# Shaping a minibinder against a thioredoxin domain-containing protein

Our target was a thioredoxin domain-containing protein. The site combined one face of a helix with the loops beside it, and the binder was a miniprotein of 63 residues.

Target sequence: MSRLRTPPGPDERFQGPRDAPVILVEYGDYQCPYCGQAYWEVKQLQQRMGPRMGFVFRDFPLTQAHPQALQAAEAAHAADAQGHFWRMHDLLFENQDRLERSGLLALAEALTLDLDRFRADLDSHRFEERVRRDFMDGVRSGVNGTPTFFANGHRHDGPFDARTLLEALTGGLGASR

Starting binder: MAETIEIIIRSDDPSGLALAERLAQEPGVTLIAASDDGTFYRFQDADGEIYNVRLIRPDEEAR

Modelled complex:
């Protein structure tokens, strides 16, 4: 089983507590339909686990199949530069049919971002190199498609419905009776 | 011995096929071997890391 080569660090953007007993890492593509399905499964899992789970999302844009995936990933980082990574992340997956430039600008406007700054970040490709580093990091960790999940550092090989992911995260912790 | 990264892709998985195509176009990544039947590719990156990409058919796994 492949393991993460780069575990989540103290400066990584976590959704949920950094000291949660279990950590789920996803490598995903904002234009991938399967990643869109996984988005809702992760939300369900977060509701069930509460503070017991931390979540990390990393970029894995499959640009040959998904021509808007790179700019969507850049948009999430441009929003992060203004303090709104997770809000933009949610909007990108909830609006997968509108990831062209005008759609990304509408999402940034809905978040009340500084649009001049957001446009400049996208037009200069300010975050492209960061996104490319995520891609190669995922390949080195054994990502073999999108979405790919790592449950507590171990690649999850199976369905990504919330119940199956829950079992992968908690199966090594033992069941309380 | 340095570890080689093994990437197993199902031939019916569009995201896996897209990954192989994306990796082949990544700057600093070189194709250094390929099988005649198109089911195996070996890449090397600028740091010398080796990536073995193997395409498998789902029905062949059941054998």
């Amino acid at each position: 089983m492949s393991r993460l080569r780069t575990p989540p660090g103290p400066d990584e953007r976590f959704q949920g507590p950094r000291d949660a007993p279990v950590i789920l890492v996803e490598y995903g593509d904002y234009q991938c339909p399967y990643c869109g399905q996984a988005y809702w499964e992760v939300k369900q899992l977060q509701q069930r686990m509460g503070p017991r789970m931390g979540f990390v999302f990393r970029d894995f844009p499959l640009t040959q199949a998904h021509p808007q995936a790179l700019q969507a990933a850049e948009a999430a980082h441009a929003a992060d530069a203004q303090g709104h990574f997770w809000r933009m992340h949610d909007l990108l997956f909830e609006n997968q049919d509108r990831l062209e430039r005008s759609g990304l600008l509408a999402l940034a406007e809905a978040l009340t971002l500084d649009l001049d700054r957001f446009r400049a970040d996208l037009d200069s490709h300010r975050f492209e190199e960061r996104v490319r580093r995520d891609f190669m990091d995922g390949v080195r960790s054994g990502v073999n498609g999108t979405p790919t999940f790592f449950a507590n550092g171990h690649r999850h090989d199976g369905p990504f419905d919330a119940r199956t992911l829950l079992e992968a995260l908690t199966g090594g912790l033992g069941a309380s009776r | 011995m340095a570890e080689t990264i093994e990437i197993i892709i199902r031939s019916d998985d569009p995201s896996g096929l897209a990954l192989a195509e994306r990796l082949a176009q990544e700057p600093g990544v070189t194709l250094i071997a390929a099988s005649d039947d198109g089911t195996f590719y070996r890449f090397q990156d600028a740091d010398g890391e080796i990536y073995n990409v193997r395409l498998i058919r789902p029905d062949e796994e059941a054998r």

The target's helix offered nonpolar F135, M136 and V139, flanked by R132 and R140, while its loops contributed F60 to A65 and G142 to T146. The binder's helix lay across this surface, and its first strand made a backbone hydrogen bond to target N144.

All the structures and binding outcomes here were computed, and none was measured. Each design was built on, and compared with, the best so far, which we will call the parent.

## 1. L23V

L23V, in the binder's helix, was predicted to be severely damaging. The leucine had rested against target M136 and V139, and with valine the binder could not be placed reliably. Valine's shorter reach and poorer fit to helices may both have mattered.

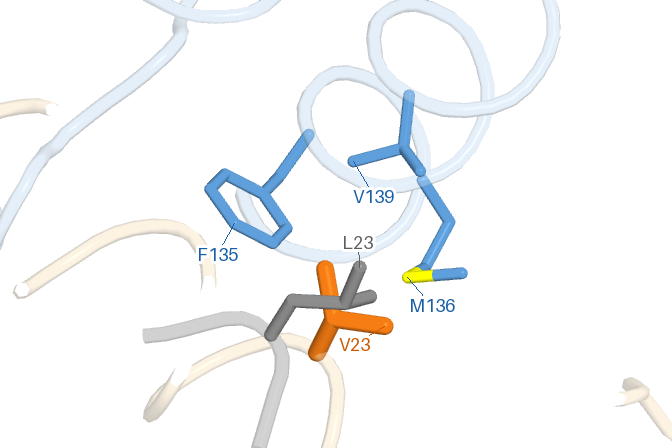
L23V beside target F135, M136 and V139, with the old side chain gray, the new one orange and target residues blue. Throughout, dashed lines are the polar contacts of just the one model drawn; the discussion ignores those that don't recur across predictions.

## 2. F40L

F40L, in the binder's third strand, ranked higher and became the parent. Neither side chain had a lasting contact with the target. Elsewhere, binder I7 reached target V139 and binder L19 reached target L62 and F135, although binder L23 lost some packing. Perhaps the smaller residue changed how the binder settled.

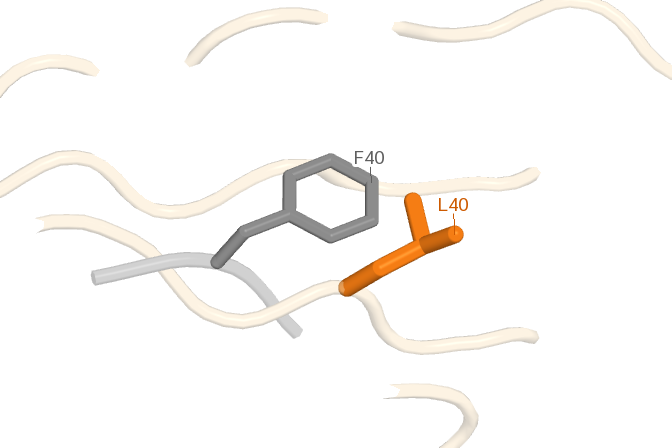
F40L, with the old binder laid onto the new pose and no target residue close enough to draw.

## 3. S15Q

The helix replacement S15Q was expected to hurt badly. Serine had sat against target G145 and hydrogen-bonded to the T146 backbone. Glutamine kept that bond and added another to T146, but traded G145 for target L62, which binder A18 released. Its length may have outweighed the extra bond.

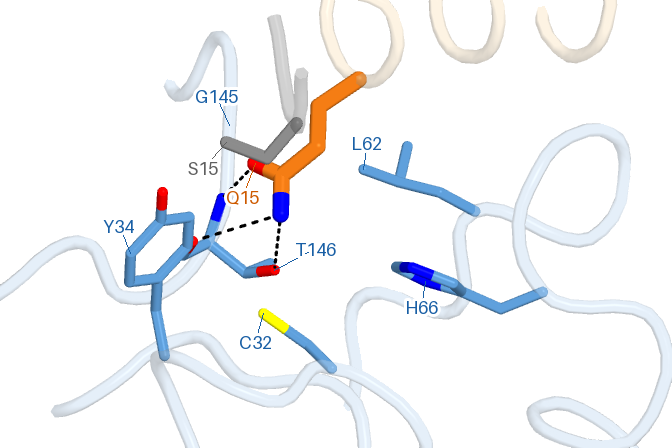
S15Q among target Y34, L62, G145 and T146.

## 4. I5T

With I5T in the first strand, the design ranked lower. Threonine still leaned on target R140 and added a hydrogen bond to its backbone. However, binder I7 and L19 lost the packing they had gained with F40L, and the new polar contact apparently did not compensate.

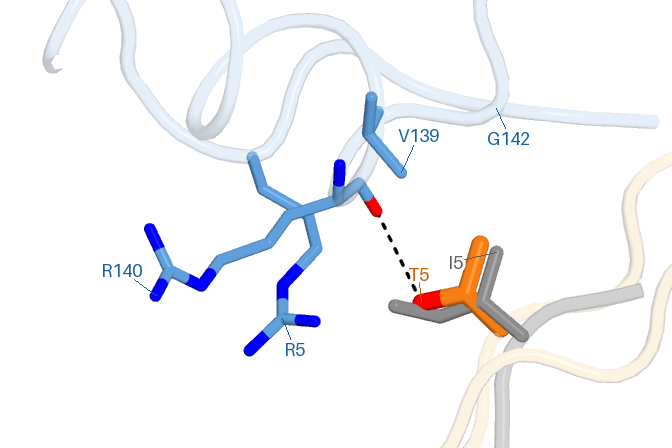
I5T near target R5, V139, R140 and G142.

## 5. I9T, S15Q and R22A

Together, I9T, S15Q and R22A were predicted to be damaging. Binder position 9 still only grazed target N144, and Q15 again bonded to target T146. In the binder's helix, A22 kept contact with target F135 but lacked arginine's bond to the target's P61 backbone. The penalty was smaller than for S15Q alone, for no clear reason.

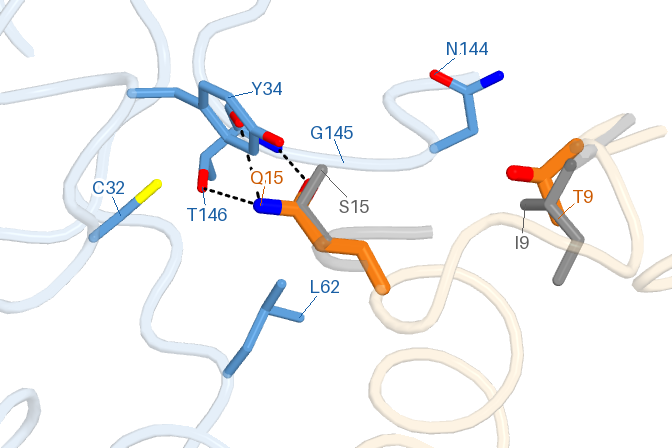
S15Q and I9T with target L62, N144, G145 and T146.

## 6. I9T

On its own, I9T ranked far lower. Both side chains merely brushed target N144, yet binder S15 lost its hold on target G145 and T146. This strand isoleucine may have supported the binder's fold. The milder result of the preceding combination suggested that effects did not simply add up.

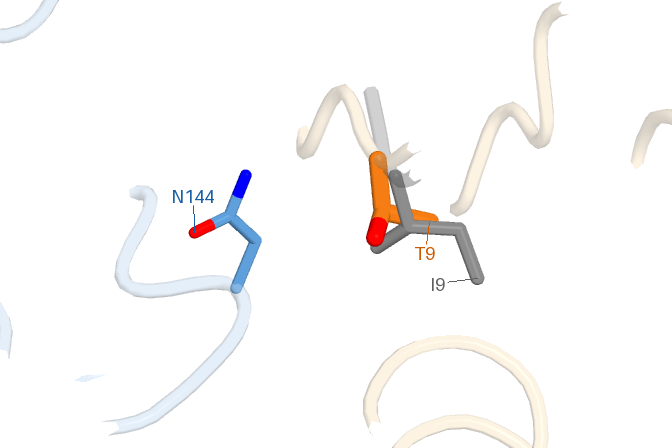
I9T beside target N144.

## 7. I5T, D13A and A20I

Combining I5T, D13A and A20I was expected to hurt greatly. Binder T5 only skimmed target R140, loop position 13 lost its faint contact with target N144, and helix position 20 stayed off the interface. Binder S15 also let go of the target loop. Since I5T alone had cost less, at least one companion probably contributed.

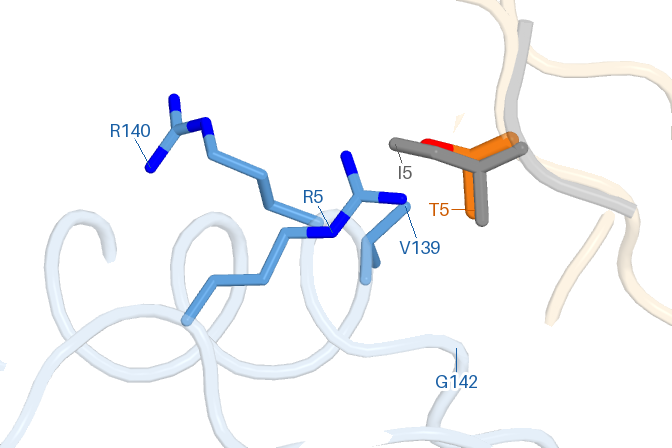
I5T alongside target R5, V139, R140 and G142.

## 8. R22A

R22A alone was predicted to be tolerated, ranking about level, and was not kept. The bond to the target's P61 backbone disappeared, but alanine touched target L62 and F135, and binder E3 gained a salt bridge to target R140. The arginine's hydrogen bond therefore seemed dispensable.

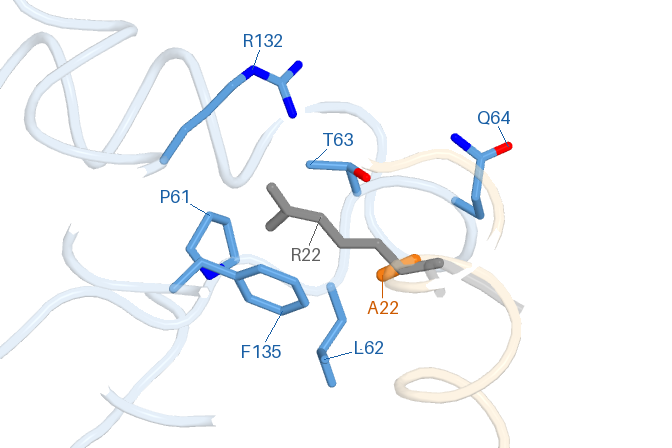
R22A with target P61, L62, R132 and F135.

## 9. L17R

The design carrying L17R, in the helix, ranked far below the parent. Neither residue steadily touched the target, so direct contacts gave no explanation. Binder I7, L19 and L23 each lost a partner as the interface shifted, perhaps because the charge disturbed the helix's seating.

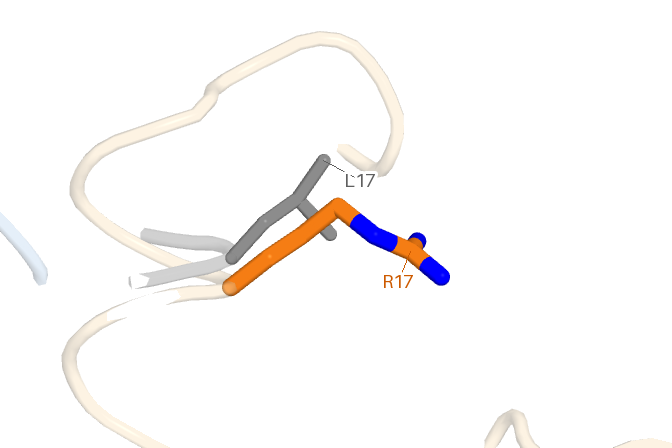
L17R, with no target residue near enough to draw.

## 10. E61P

Near the binder's C terminus, E61P left the ranking essentially unchanged and was not carried forward. Neither residue engaged the target, and this loop presumably could accommodate proline's restricted backbone.

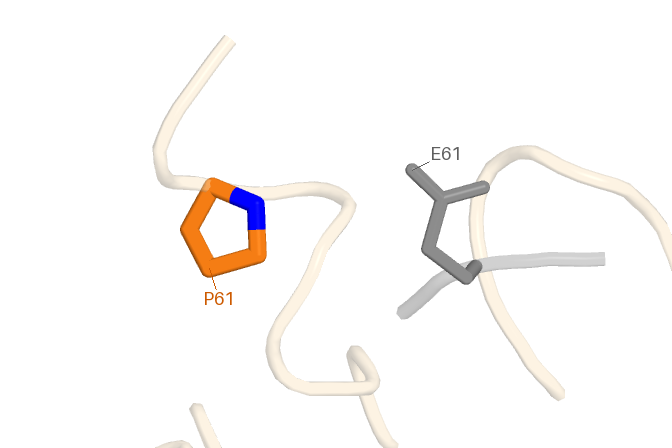
E61P, with the old binder overlaid on the new pose and no target residue in range.

## 11. I5M, I9V and Y51F

The trio I5M, I9V and Y51F was predicted to be strongly damaging. Binder M5 made only glancing contact with target R140, and V9 stayed at the fringe of target N144. In the fourth strand, binder F51 met target M136 and V139, where tyrosine had met R140. Loosening two contacts with that arginine may have been costly, but no replacement was isolated.

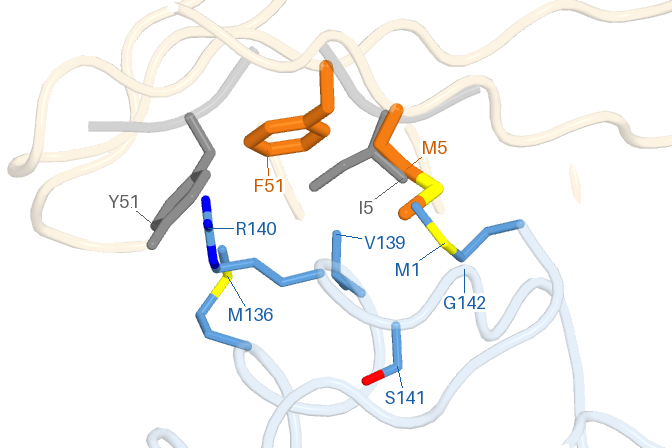
I5M and Y51F near target M136, V139 and R140.

## 12. S15T, A20V and Q25N

Three helix replacements, S15T, A20V and Q25N, were predicted to be advantageous, and this design became the parent. Threonine kept serine's contact with target G145 and its bond to the T146 backbone, while adding packing against target Y34, L62 and T146. Binder V20 stayed off the interface, and N25 lay against target Q64 as glutamine had. Threonine's extra methyl group offered a plausible explanation, though the gain belonged to the three together.

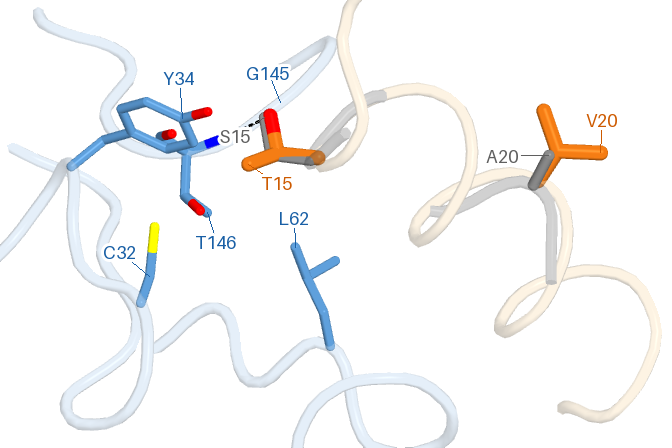
S15T and A20V with target Y34, L62, G145 and T146.

## 13. T15Q

T15Q ranked far below its new parent. Glutamine again added a hydrogen bond to target T146, but gave up packing against that residue and target Y34. Neighbouring binder P14 also parted from Y34, consistent with a side chain too long for a snug fit.

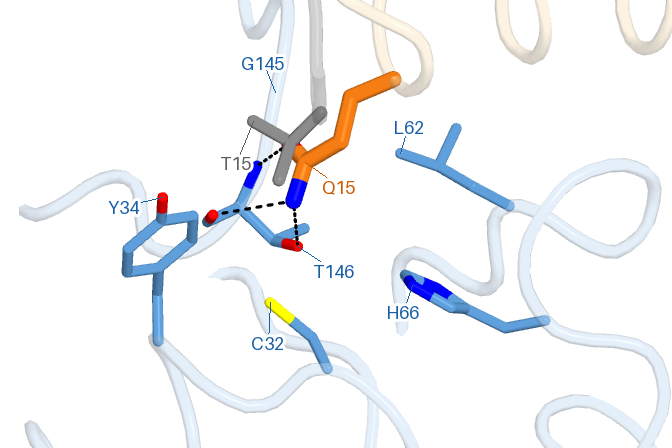
T15Q amid target Y34, L62, G145 and T146.

## 14. T15H

Histidine at the same position, T15H, was expected to hurt severely. Of threonine's partners, only target L62 remained, and the bond to the target's T146 backbone was gone. The rigid ring probably could not fit where a small hydroxyl-bearing residue had.

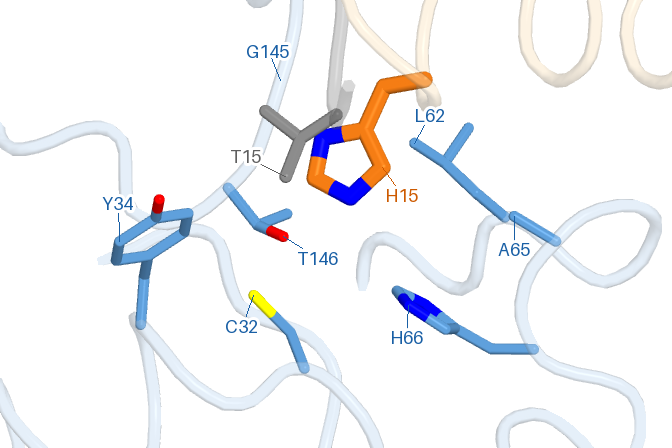
T15H amid target Y34, L62, H66 and T146.

## 15. E6L

In the first strand, E6L ranked lower. Neither residue held a steady target contact, and binder T15 lost its packing against target T146. The contacts did not reveal how these changes were linked.

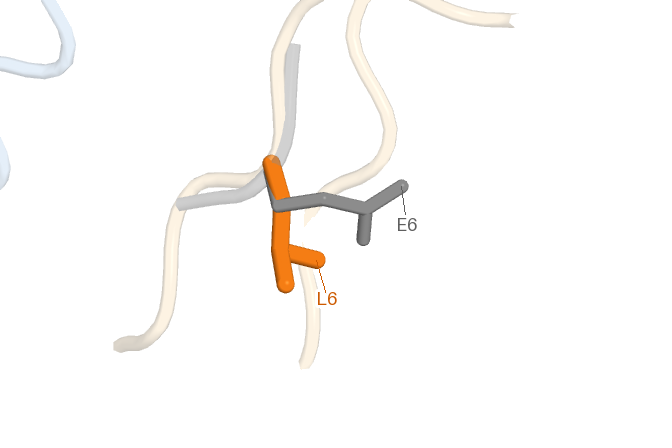
E6L, with no target residue close enough to show.

## 16. E3Y, E6W and A18M

A design with E3Y, E6W and A18M was predicted to be highly damaging. On the strand, binder position 3 still just grazed target R5, and position 6 remained off the interface. Binder M18 kept alanine's contact with target L62 and reached A65, but binder P14 and T15 lost packing on target Y34 and T146, respectively. Methionine may have nudged the helix away, although it was never tested alone.

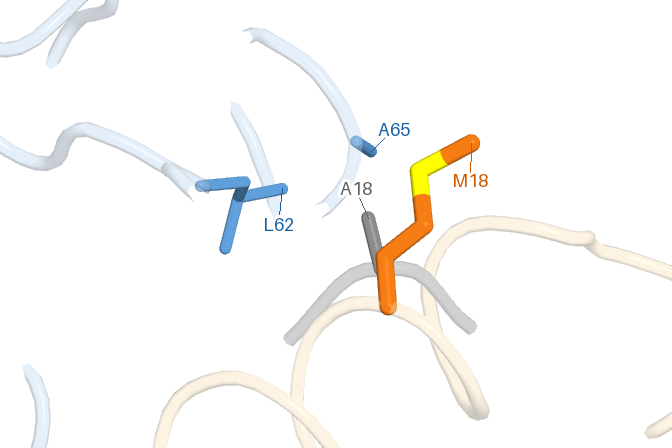
A18M beside target L62 and A65.

## 17. E6K, V29T and E49K

With E6K, V29T and E49K, the design ranked far lower. No dependable bound arrangement emerged. In the parent, binder E6 had no steady partner, second-strand V29 touched target M136, and fourth-strand E49 formed a salt bridge with target R140. A hydroxyl beside methionine or a lysine facing arginine could each have been unfavourable.

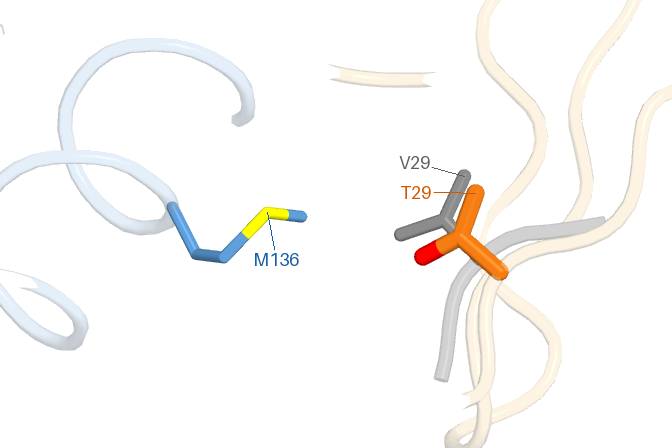
V29T beside target M136, with the variant laid onto the parent's pose.

## What this target wants

The best design was number 12, which carried F40L, S15T, A20V and Q25N. It ranked far higher than the start, with a confidently predicted interface.

Final binder: MAETIEIIIRSDDPTGLALVERLANEPGVTLIAASDDGTLYRFQDADGEIYNVRLIRPDEEAR

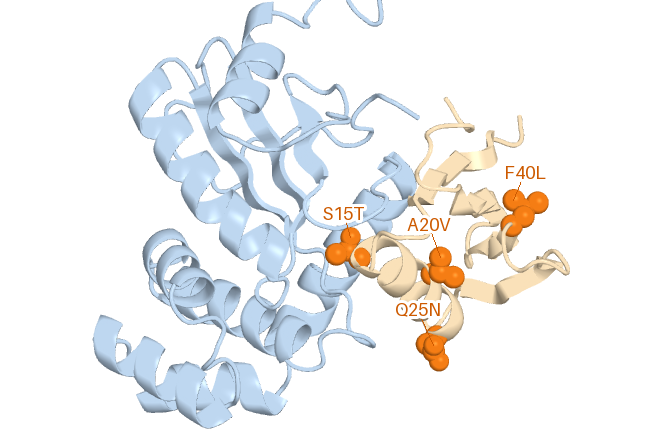
The final complex, with the target pale blue, the binder pale orange and side chains that differ from the start as orange spheres.

The predictions favoured a small hydroxyl-bearing residue at binder position 15, bonded to the target's T146 backbone and nestled among Y34, L62 and G145. Along the helix, they favoured nonpolar contacts: binder P14 on target Y34, binder A18 on target L62, and binder L19 and L23 around target F135.

The strands completed the modelled interface. Binder I7 and the I8 backbone held target N144, while binder V29 and Y51 covered target M136. Target R140 received both packing, from binder I5 and Y51, and an opposite charge, from binder E49. Binder E26 likewise paired with target R132.

In the binder, the predictions argued against glutamine or histidine at 15, valine at 23, and threonine at 5 or 9. Positions without direct contacts mattered too, with leucine preferred at 17 and 40 and glutamate at 6. Above all, the predictions favoured keeping close packing over trading it for an extra hydrogen bond.